A nanobody against mouse S100-A8, substitution by substitution

Our starting design was a nanobody of 115 residues that could not be placed with any confidence on its target, mouse protein S100-A8. All structures and outcomes here came from computation, and none from experiment.

The target sequence: PSELEKALSNLIDVYHNYSNIQGNHHALYKNDFKKMVTTECPQFVQNINIENLFRELDINSDNAINFEEFLAMVIKVGVASHKDSHKE

The starting nanobody: QLQLVESGGGLVQAGGSMRLSCAASRNTEYNPMGWHRQAPGKQRELVAKILLLLTGYADSVKGRFTISRDNTKNTVYLQMNSLKVEDTAVYYCAASDVFGNAEYWGQGTQVTVSS

Structure prediction before any mutation:
């Protein structure tokens, strides 16, 4: 697989490692979300209100983060990281 | 400071349609944005929210309201169809910063649905 395909697989694996199976889908509950962010995004956690971020990512308001909502977080962090890489 | 200005409210007949706009003072493409409403004597409630391509709605408005975003205009919209008298409220636009550390609110716009 390509490097991009490997990167996508890694993102999927991280989400699965912290989420719980619920029917046909995974659900990432608040305590597991906090653990994931603290463990996997340590450089960004210092600037994050984790409780508020969870609430804002939970777009469908089911008190869990689905995979699409997880990807929205990845986009937010990725855009911020990219901007920092261009700072002088 | 992010400033939000709502517009588009007014009086509308039940069954009618109305579109609200929320203009932001700067780019909000990656900010969670939403609409809340408060009827007289009631608590403010979430109506709809948008983050990137994801949208969510309160059960009471699903199928009738649509939230959308035009990033070239820094504006979020709420299209309200099949309006009911119980939709009467002041509608507020809200945004969070990218990491959820701050919330910003507009002044609100009145929507009145007559029977």
């Amino acid at each position: 697989p390509s490097e991009l395909e490997k990167a996508l697989s890694n993102l999927i694996d991280v989400y699965h490692n912290y989420s719980n199976i619920q029917g046909n889908h995974h659900a990432l509950y608040k305590n597991d979300f906090k653990k994931m962010v603290t463990t996997e995004c340590p450089q960004f956690v210092q600037n994050i209100n984790i409780e508020n971020l969870f609430r804002e990512l939970d777009i469908n308001s089911d008190n869990a983060i689905n995979f699409e909502e997880f990807l929205a977080m990845v986009i937010k962090v990725g855009v911020a990281s990219h901007k920092d890489s261009h700072k002088e | 400071q992010l400033q939000l200005v709502e517009s588009g409210g007014g009086l509308v007949q039940a069954g009618g349609s109305m579109r609200l706009s929320c203009a932001a003072s700067r780019n909000t493409e990656y900010n969670p944005m939403g609409w809340h409403r408060q009827a007289p004597g009631k608590q403010r409630e979430l109506v709809a929210k948008i983050l990137l391509l994801l949208t969510g709605y309160a059960d009471s408005v699903k199928g009738r309201f649509t939230i959308s975003r035009d990033n070239t205009k820094n504006t979020v919209y709420l299209q309200m169809n099949s309006l009911k008298v119980e939709d009467t409220a002041v509608y507020y636009c809200a945004a969070s910063d990218v990491f959820g550390n701050a919330e910003y609110w507009g002044q609100g716009t009145q929507v009145t649905v007559s029977s």

Residues are numbered sequentially along each chain, without an antibody numbering scheme.

The first design, Y30→M in the binder's CDR1 loop, was likely an improvement. The nanobody now had a defined pose, with the flexible, nonpolar methionine against target I75 and V79 and its backbone hydrogen-bonded to target K76. There was no reliable earlier pose to compare it with. This became the best design so far.

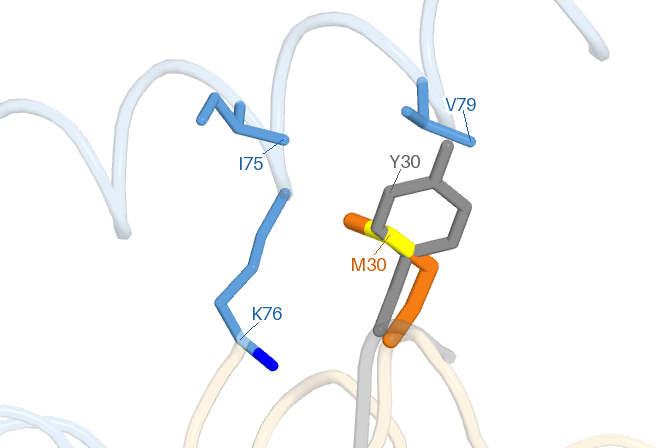
Y30→M near target I75, K76 and V79, with the old side chain gray, the new one orange and target residues blue. Here and below, any dashes link polar atoms that lie close in one sampled model; some don't hold up in repeat predictions, and the text doesn't count them.

For the P32→L variant, also in CDR1, the predicted strength of binding persisted. Proline had rested against target E56. Leucine did the same and added a backbone hydrogen bond to that residue, with no evident benefit. Proline stayed.

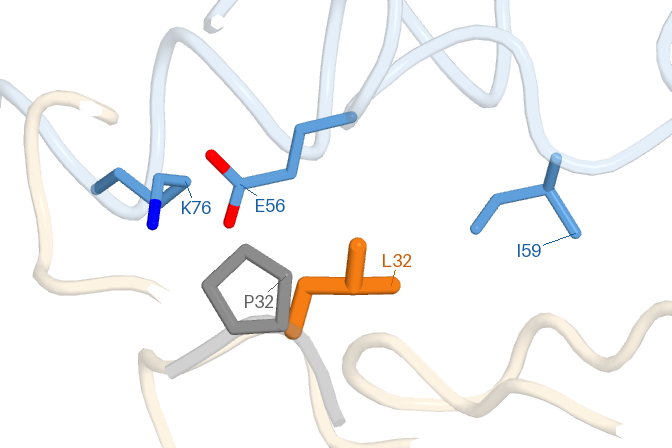
P32→L with target E56, I59 and K76.

After F99→T/G100→E/N101→T in CDR3, predicted affinity held. Binder F99 had touched target I48, K76, V77 and A80, whereas the smaller threonine reached only I48. Positions 100 and 101 gave up their hydrogen bonds to target N47, N49 and N52, and binder E103 lost its salt bridge to target R55. Binder V98 gained contact with target I48, but the contacts did not explain why so many losses were tolerated. These substitutions were set aside.

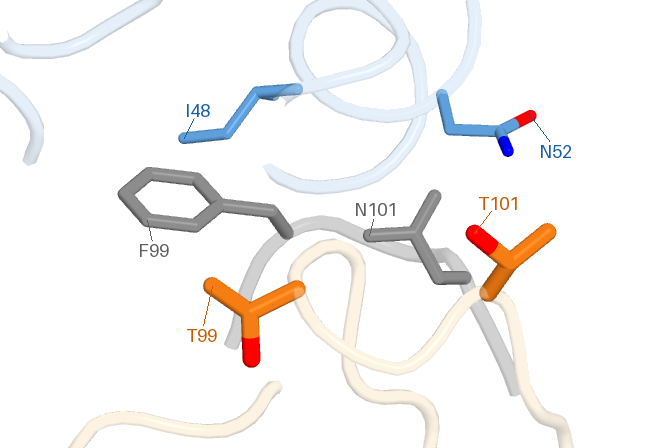
F99→T and N101→T with target I48 and N52, the old binder overlaid on the new pose.

F99→W alone was likely a wash. The larger ring kept target I48, K76 and V77 and exchanged A80 for F44, while its backbone bonded to that of target N49. Binder K49 gained a hydrogen bond to target S61, but the salt bridge to target R55 disappeared. Gains and losses may have cancelled, and phenylalanine stayed.

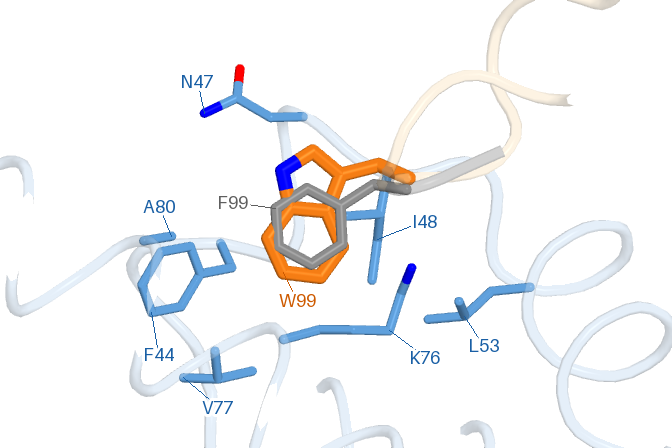
F99→W among target F44, I48, K76, V77 and A80.

For the T28→V/M30→Y/G100→E variant, the modelled strength of binding grew. The restored tyrosine met target I75, V79 and K76 just as methionine had. Position 28 had no lasting contact before or after, and glutamate at 100 lost glycine's backbone bond to target N52 without replacing it. The contacts therefore left the gain unexplained, and no single substitution could take the credit. This became the best design so far, differing from the start only at 28 and 100.

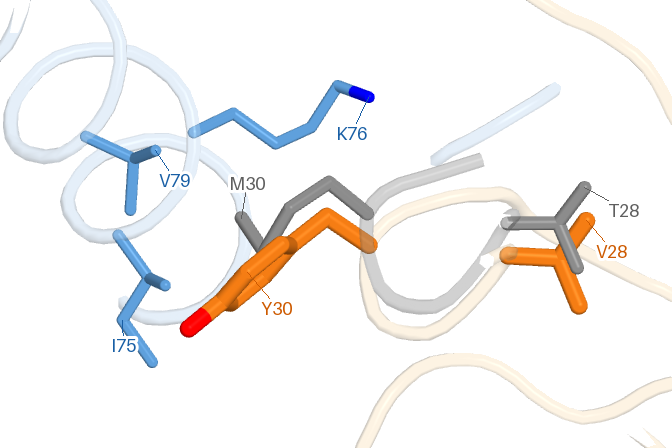
M30→Y and T28→V with target I75, K76 and V79.

With L54→V in CDR2, computed affinity held. Leucine had lain against target I59, E68 and E69, and the shorter valine no longer reached E69. Hydrogen bonds from binder K49 to target D58, and from binder S96 and V98 to target E56, also vanished at no apparent cost. Leucine was retained.

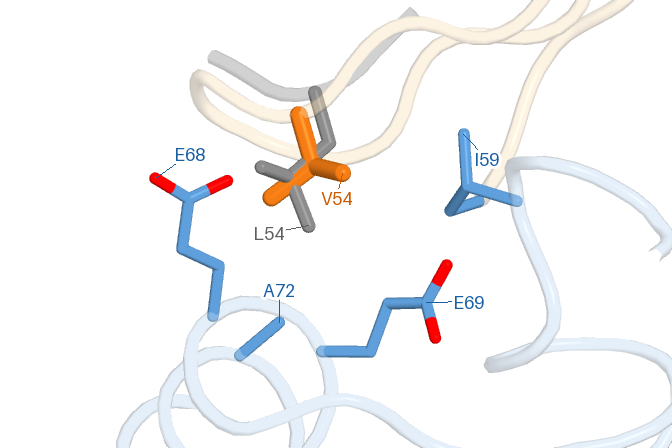
L54→V beside target I59, E68, E69 and A72.

P32→N was likely an improvement. Asparagine kept proline's contact with target E56 and added a hydrogen bond to its backbone. Over in CDR3, binder F99 gained contact with target K76, and binder D97 formed a salt bridge with that lysine, although it also came close to the like-charged target E56. The benefit may thus have come partly through a neighboring loop. N32 was carried forward.

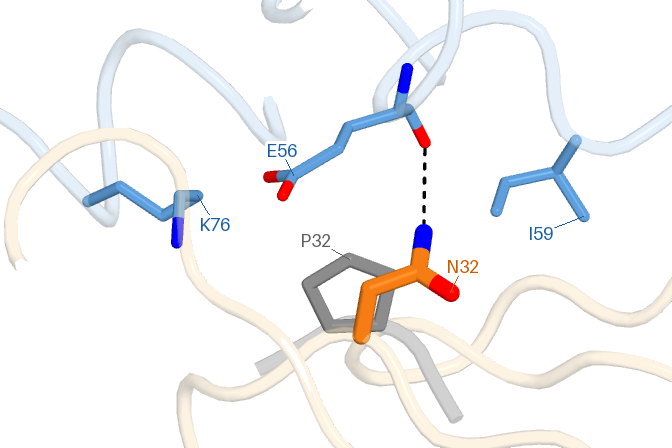
P32→N with target E56, I59 and K76.

For the L53→G variant in the binder's CDR2, the expected strength of binding grew slightly. Neither residue had a persistent contact with the target. Glycine permits backbone angles that leucine disfavors, so it may have eased the loop's shape, though the contacts offered no evidence of that. G53 joined the best design so far.

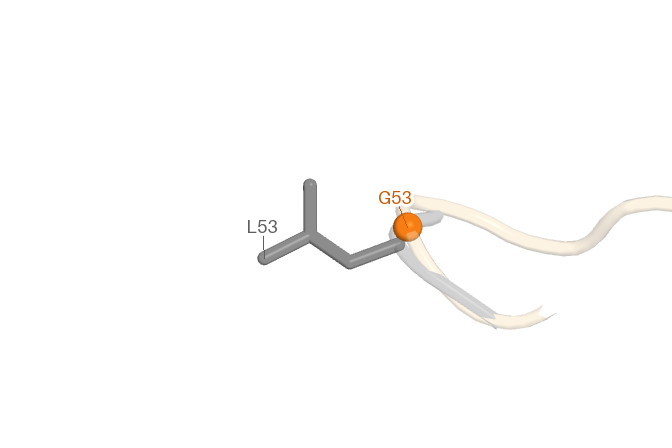
Binder L53→G, with no target residue near enough to draw.

As a result of E100→R, predicted affinity decreased. Neither side chain engaged the target steadily, yet the surrounding loop changed. Binder N101 gained a hydrogen bond to the backbone of target N49, while binder D97 left target E56 and K76, and binder V98 lost its backbone bond to E56. Reversing the charge may have disturbed how CDR3 was seated. Glutamate stayed.

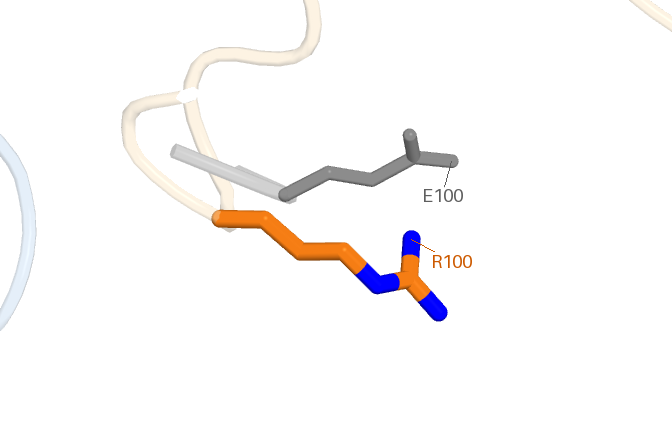
Binder E100→R, with no target residue close enough to show.

L51→Y in CDR2 was likely a setback. Tyrosine kept leucine's contacts with target I59, A72 and K76 and added a hydrogen bond to the A72 backbone, while binder N32 gained one to target K76. However, binder Y30 lost its backbone bond to that lysine, and binder L52 came off target A72. The bulkier ring may have made room at its neighbors' expense, and leucine was kept.

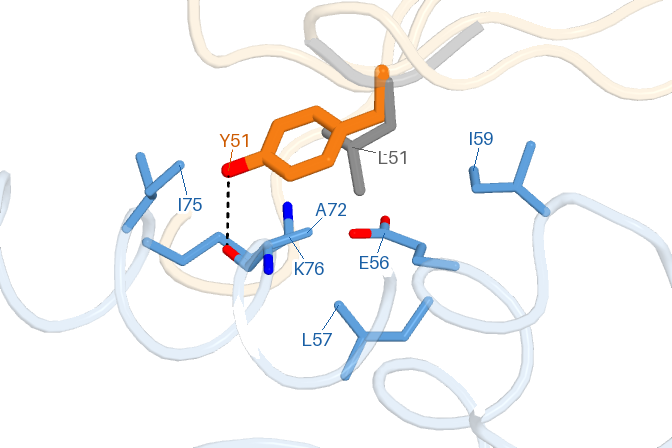
L51→Y among target E56, I59, A72, I75 and K76.

When F99→W was tried again, now on the updated design, the predicted strength of binding shrank slightly. Phenylalanine had touched target I48 and K76. Tryptophan also reached target F44 and L53 and hydrogen-bonded to the F44 backbone. Meanwhile binder Y30, L51 and S96 lost contacts with target I75, A72 and E56, respectively. In both attempts, the larger ring's local gains came with losses elsewhere. F99 remained.

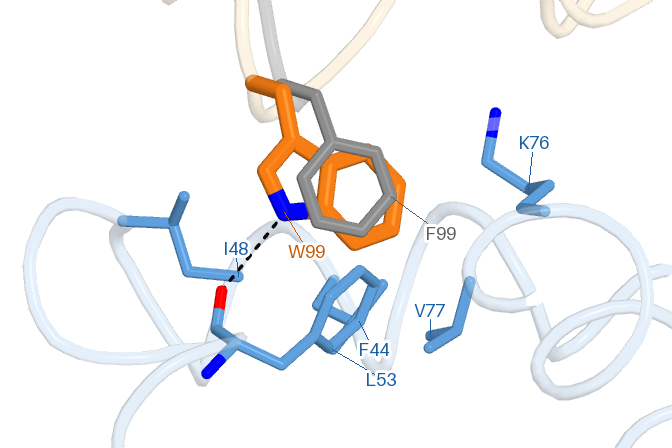
F99→W with target F44, I48, L53, K76 and V77.

As a result of T55→Y/D97→R/V98→N, computed affinity decreased sharply, and the nanobody no longer had a reliable pose. Binder T55 had only grazed target I59. Binder D97, however, had paired with target K76, and binder V98 had nestled against target I48, N52 and L53. A positive charge facing lysine, or a polar amide on a largely nonpolar patch, could each have done harm, but neither could be separated from the added bulk at 55. None was kept.

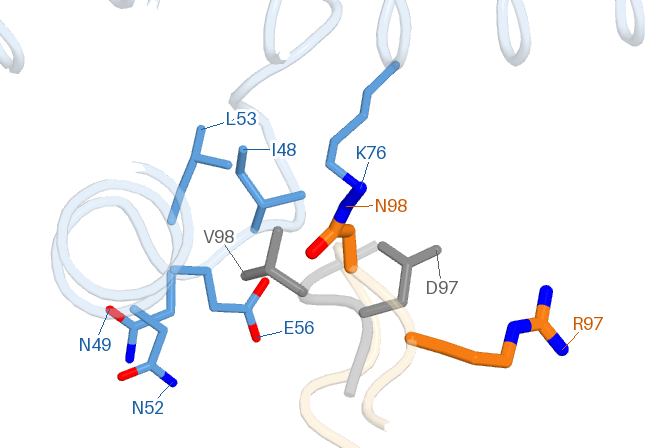
V98→N and D97→R with target I48, N52, L53, E56 and K76.

V98→I was likely a slight setback. Like valine, isoleucine touched target I48, N52 and L53 and made a backbone bond to target E56. But binder D97 moved away from E56 and lost its salt bridge to target K76, suggesting that even one extra carbon could nudge the loop. Valine stayed.

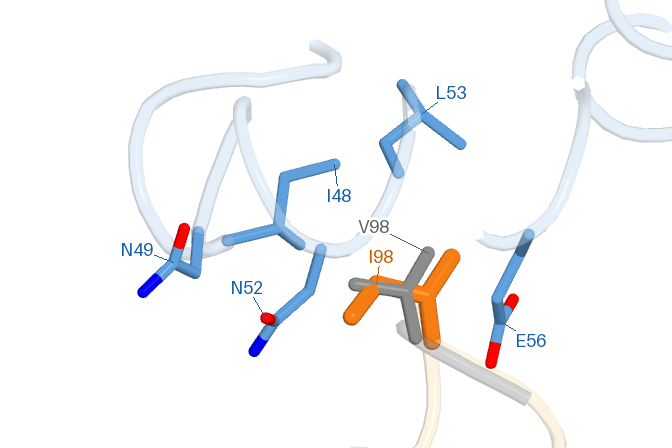
V98→I beside target I48, N49, N52, L53 and E56.

For the K49→W variant in CDR2, the modelled strength of binding shrank greatly. Lysine had lain along target I59 and hydrogen-bonded to target S61 and the D58 backbone, a role suited to a slim chain with a polar tip. With tryptophan, no dependable pose emerged, perhaps because a broad, rigid ring could not fill that role. Lysine was retained.

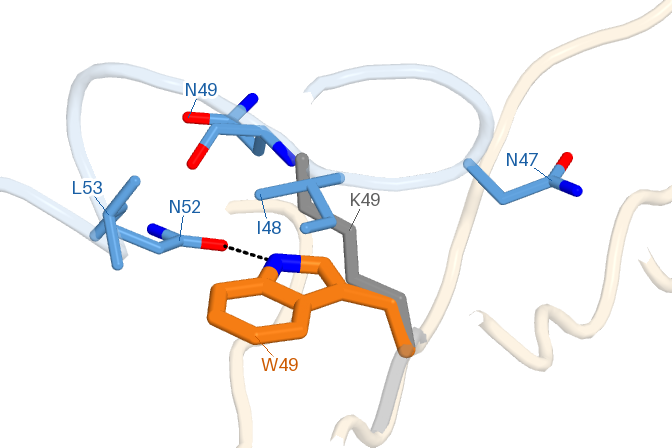
K49→W with target N47, I48, N49, N52 and L53, the old binder overlaid on the new pose.

As a result of the reversion N32→P, expected affinity decreased. Proline still touched target E56 but lacked asparagine's hydrogen bond to its backbone. Binder D97 lost its pairing with target K76, and binder K49 its bond to target S61, although binder E103 regained its salt bridge to target R55. This agreed with the earlier comparison of the two residues, and the reversion was dropped.

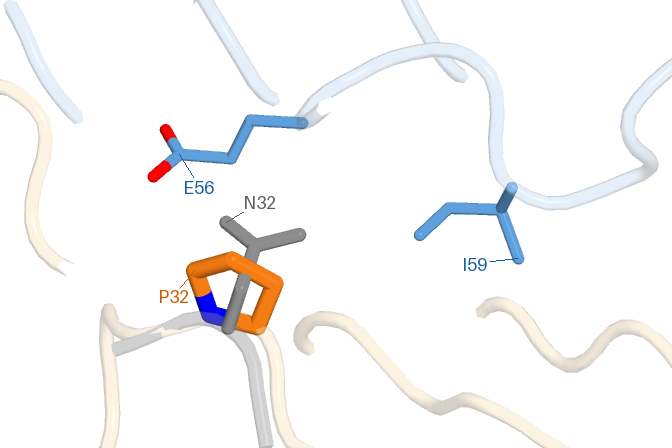
N32→P with target E56 and I59.

N32→L was likely an improvement. Leucine lay against target E56 without asparagine's hydrogen bond, so that bond was evidently dispensable, and binder F99 gained contact with target L53. Recall that leucine had earlier been no better than proline. Binder positions 28, 30, 53 and 100 had changed since then, so its value probably depended on the surrounding loops. L32 was kept.

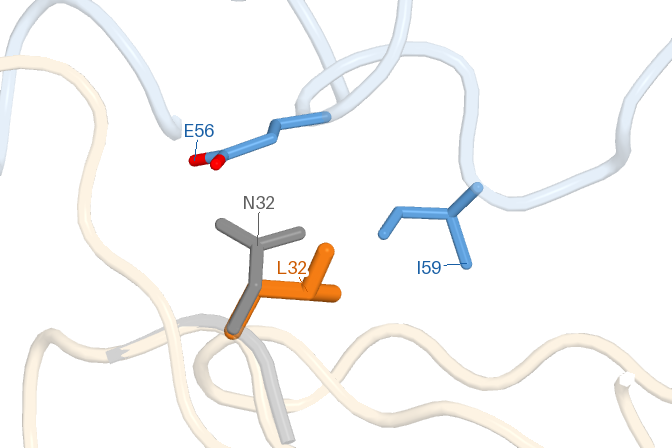
N32→L with target E56 and I59.

That design was the best overall, with this sequence: QLQLVESGGGLVQAGGSMRLSCAASRNVEYNLMGWHRQAPGKQRELVAKILLGLTGYADSVKGRFTISRDNTKNTVYLQMNSLKVEDTAVYYCAASDVFENAEYWGQGTQVTVSS

It carried T28→V/P32→L/L53→G/G100→E and was predicted to bind far better than the start, with moderate confidence in the modelled interface. Of the changed residues, only L32 made steady contact with the target.

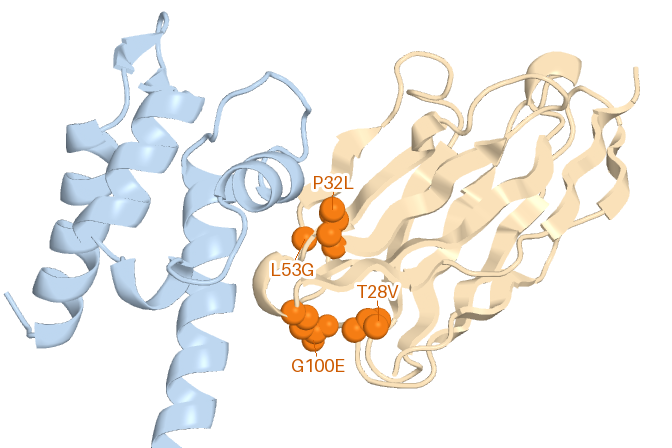
The final complex, with the target pale blue, the binder pale orange and side chains that differ from the start as orange spheres.

So what does this target want from a binder? The predictions favored nonpolar side chains across all three loops. In CDR1, Y30 covered target I75 and V79, and L32 lay against target E56. In CDR2, L51 and L54 met target I59, while L52 met target A72 and I75. In CDR3, a compact V98 and an aromatic F99 shared target I48 and L53, with F99 extending to target K76 and V77.

Around that packing, the favored polar groups were a lysine at 49 for target D58 and S61, a serine at 96 for target E56, and an aspartate at 97 for target K76. Away from direct contact, the predictions preferred glutamate to arginine at 100 and, slightly, glycine to leucine at 53. They argued most strongly against tryptophan at 49 and the combination T55→Y/D97→R/V98→N, plainly against tyrosine at 51 or a return to proline at 32, and mildly against extra bulk at 98 or 99. On this surface, they favored side chains that fitted without costing their neighbors a hold on the target.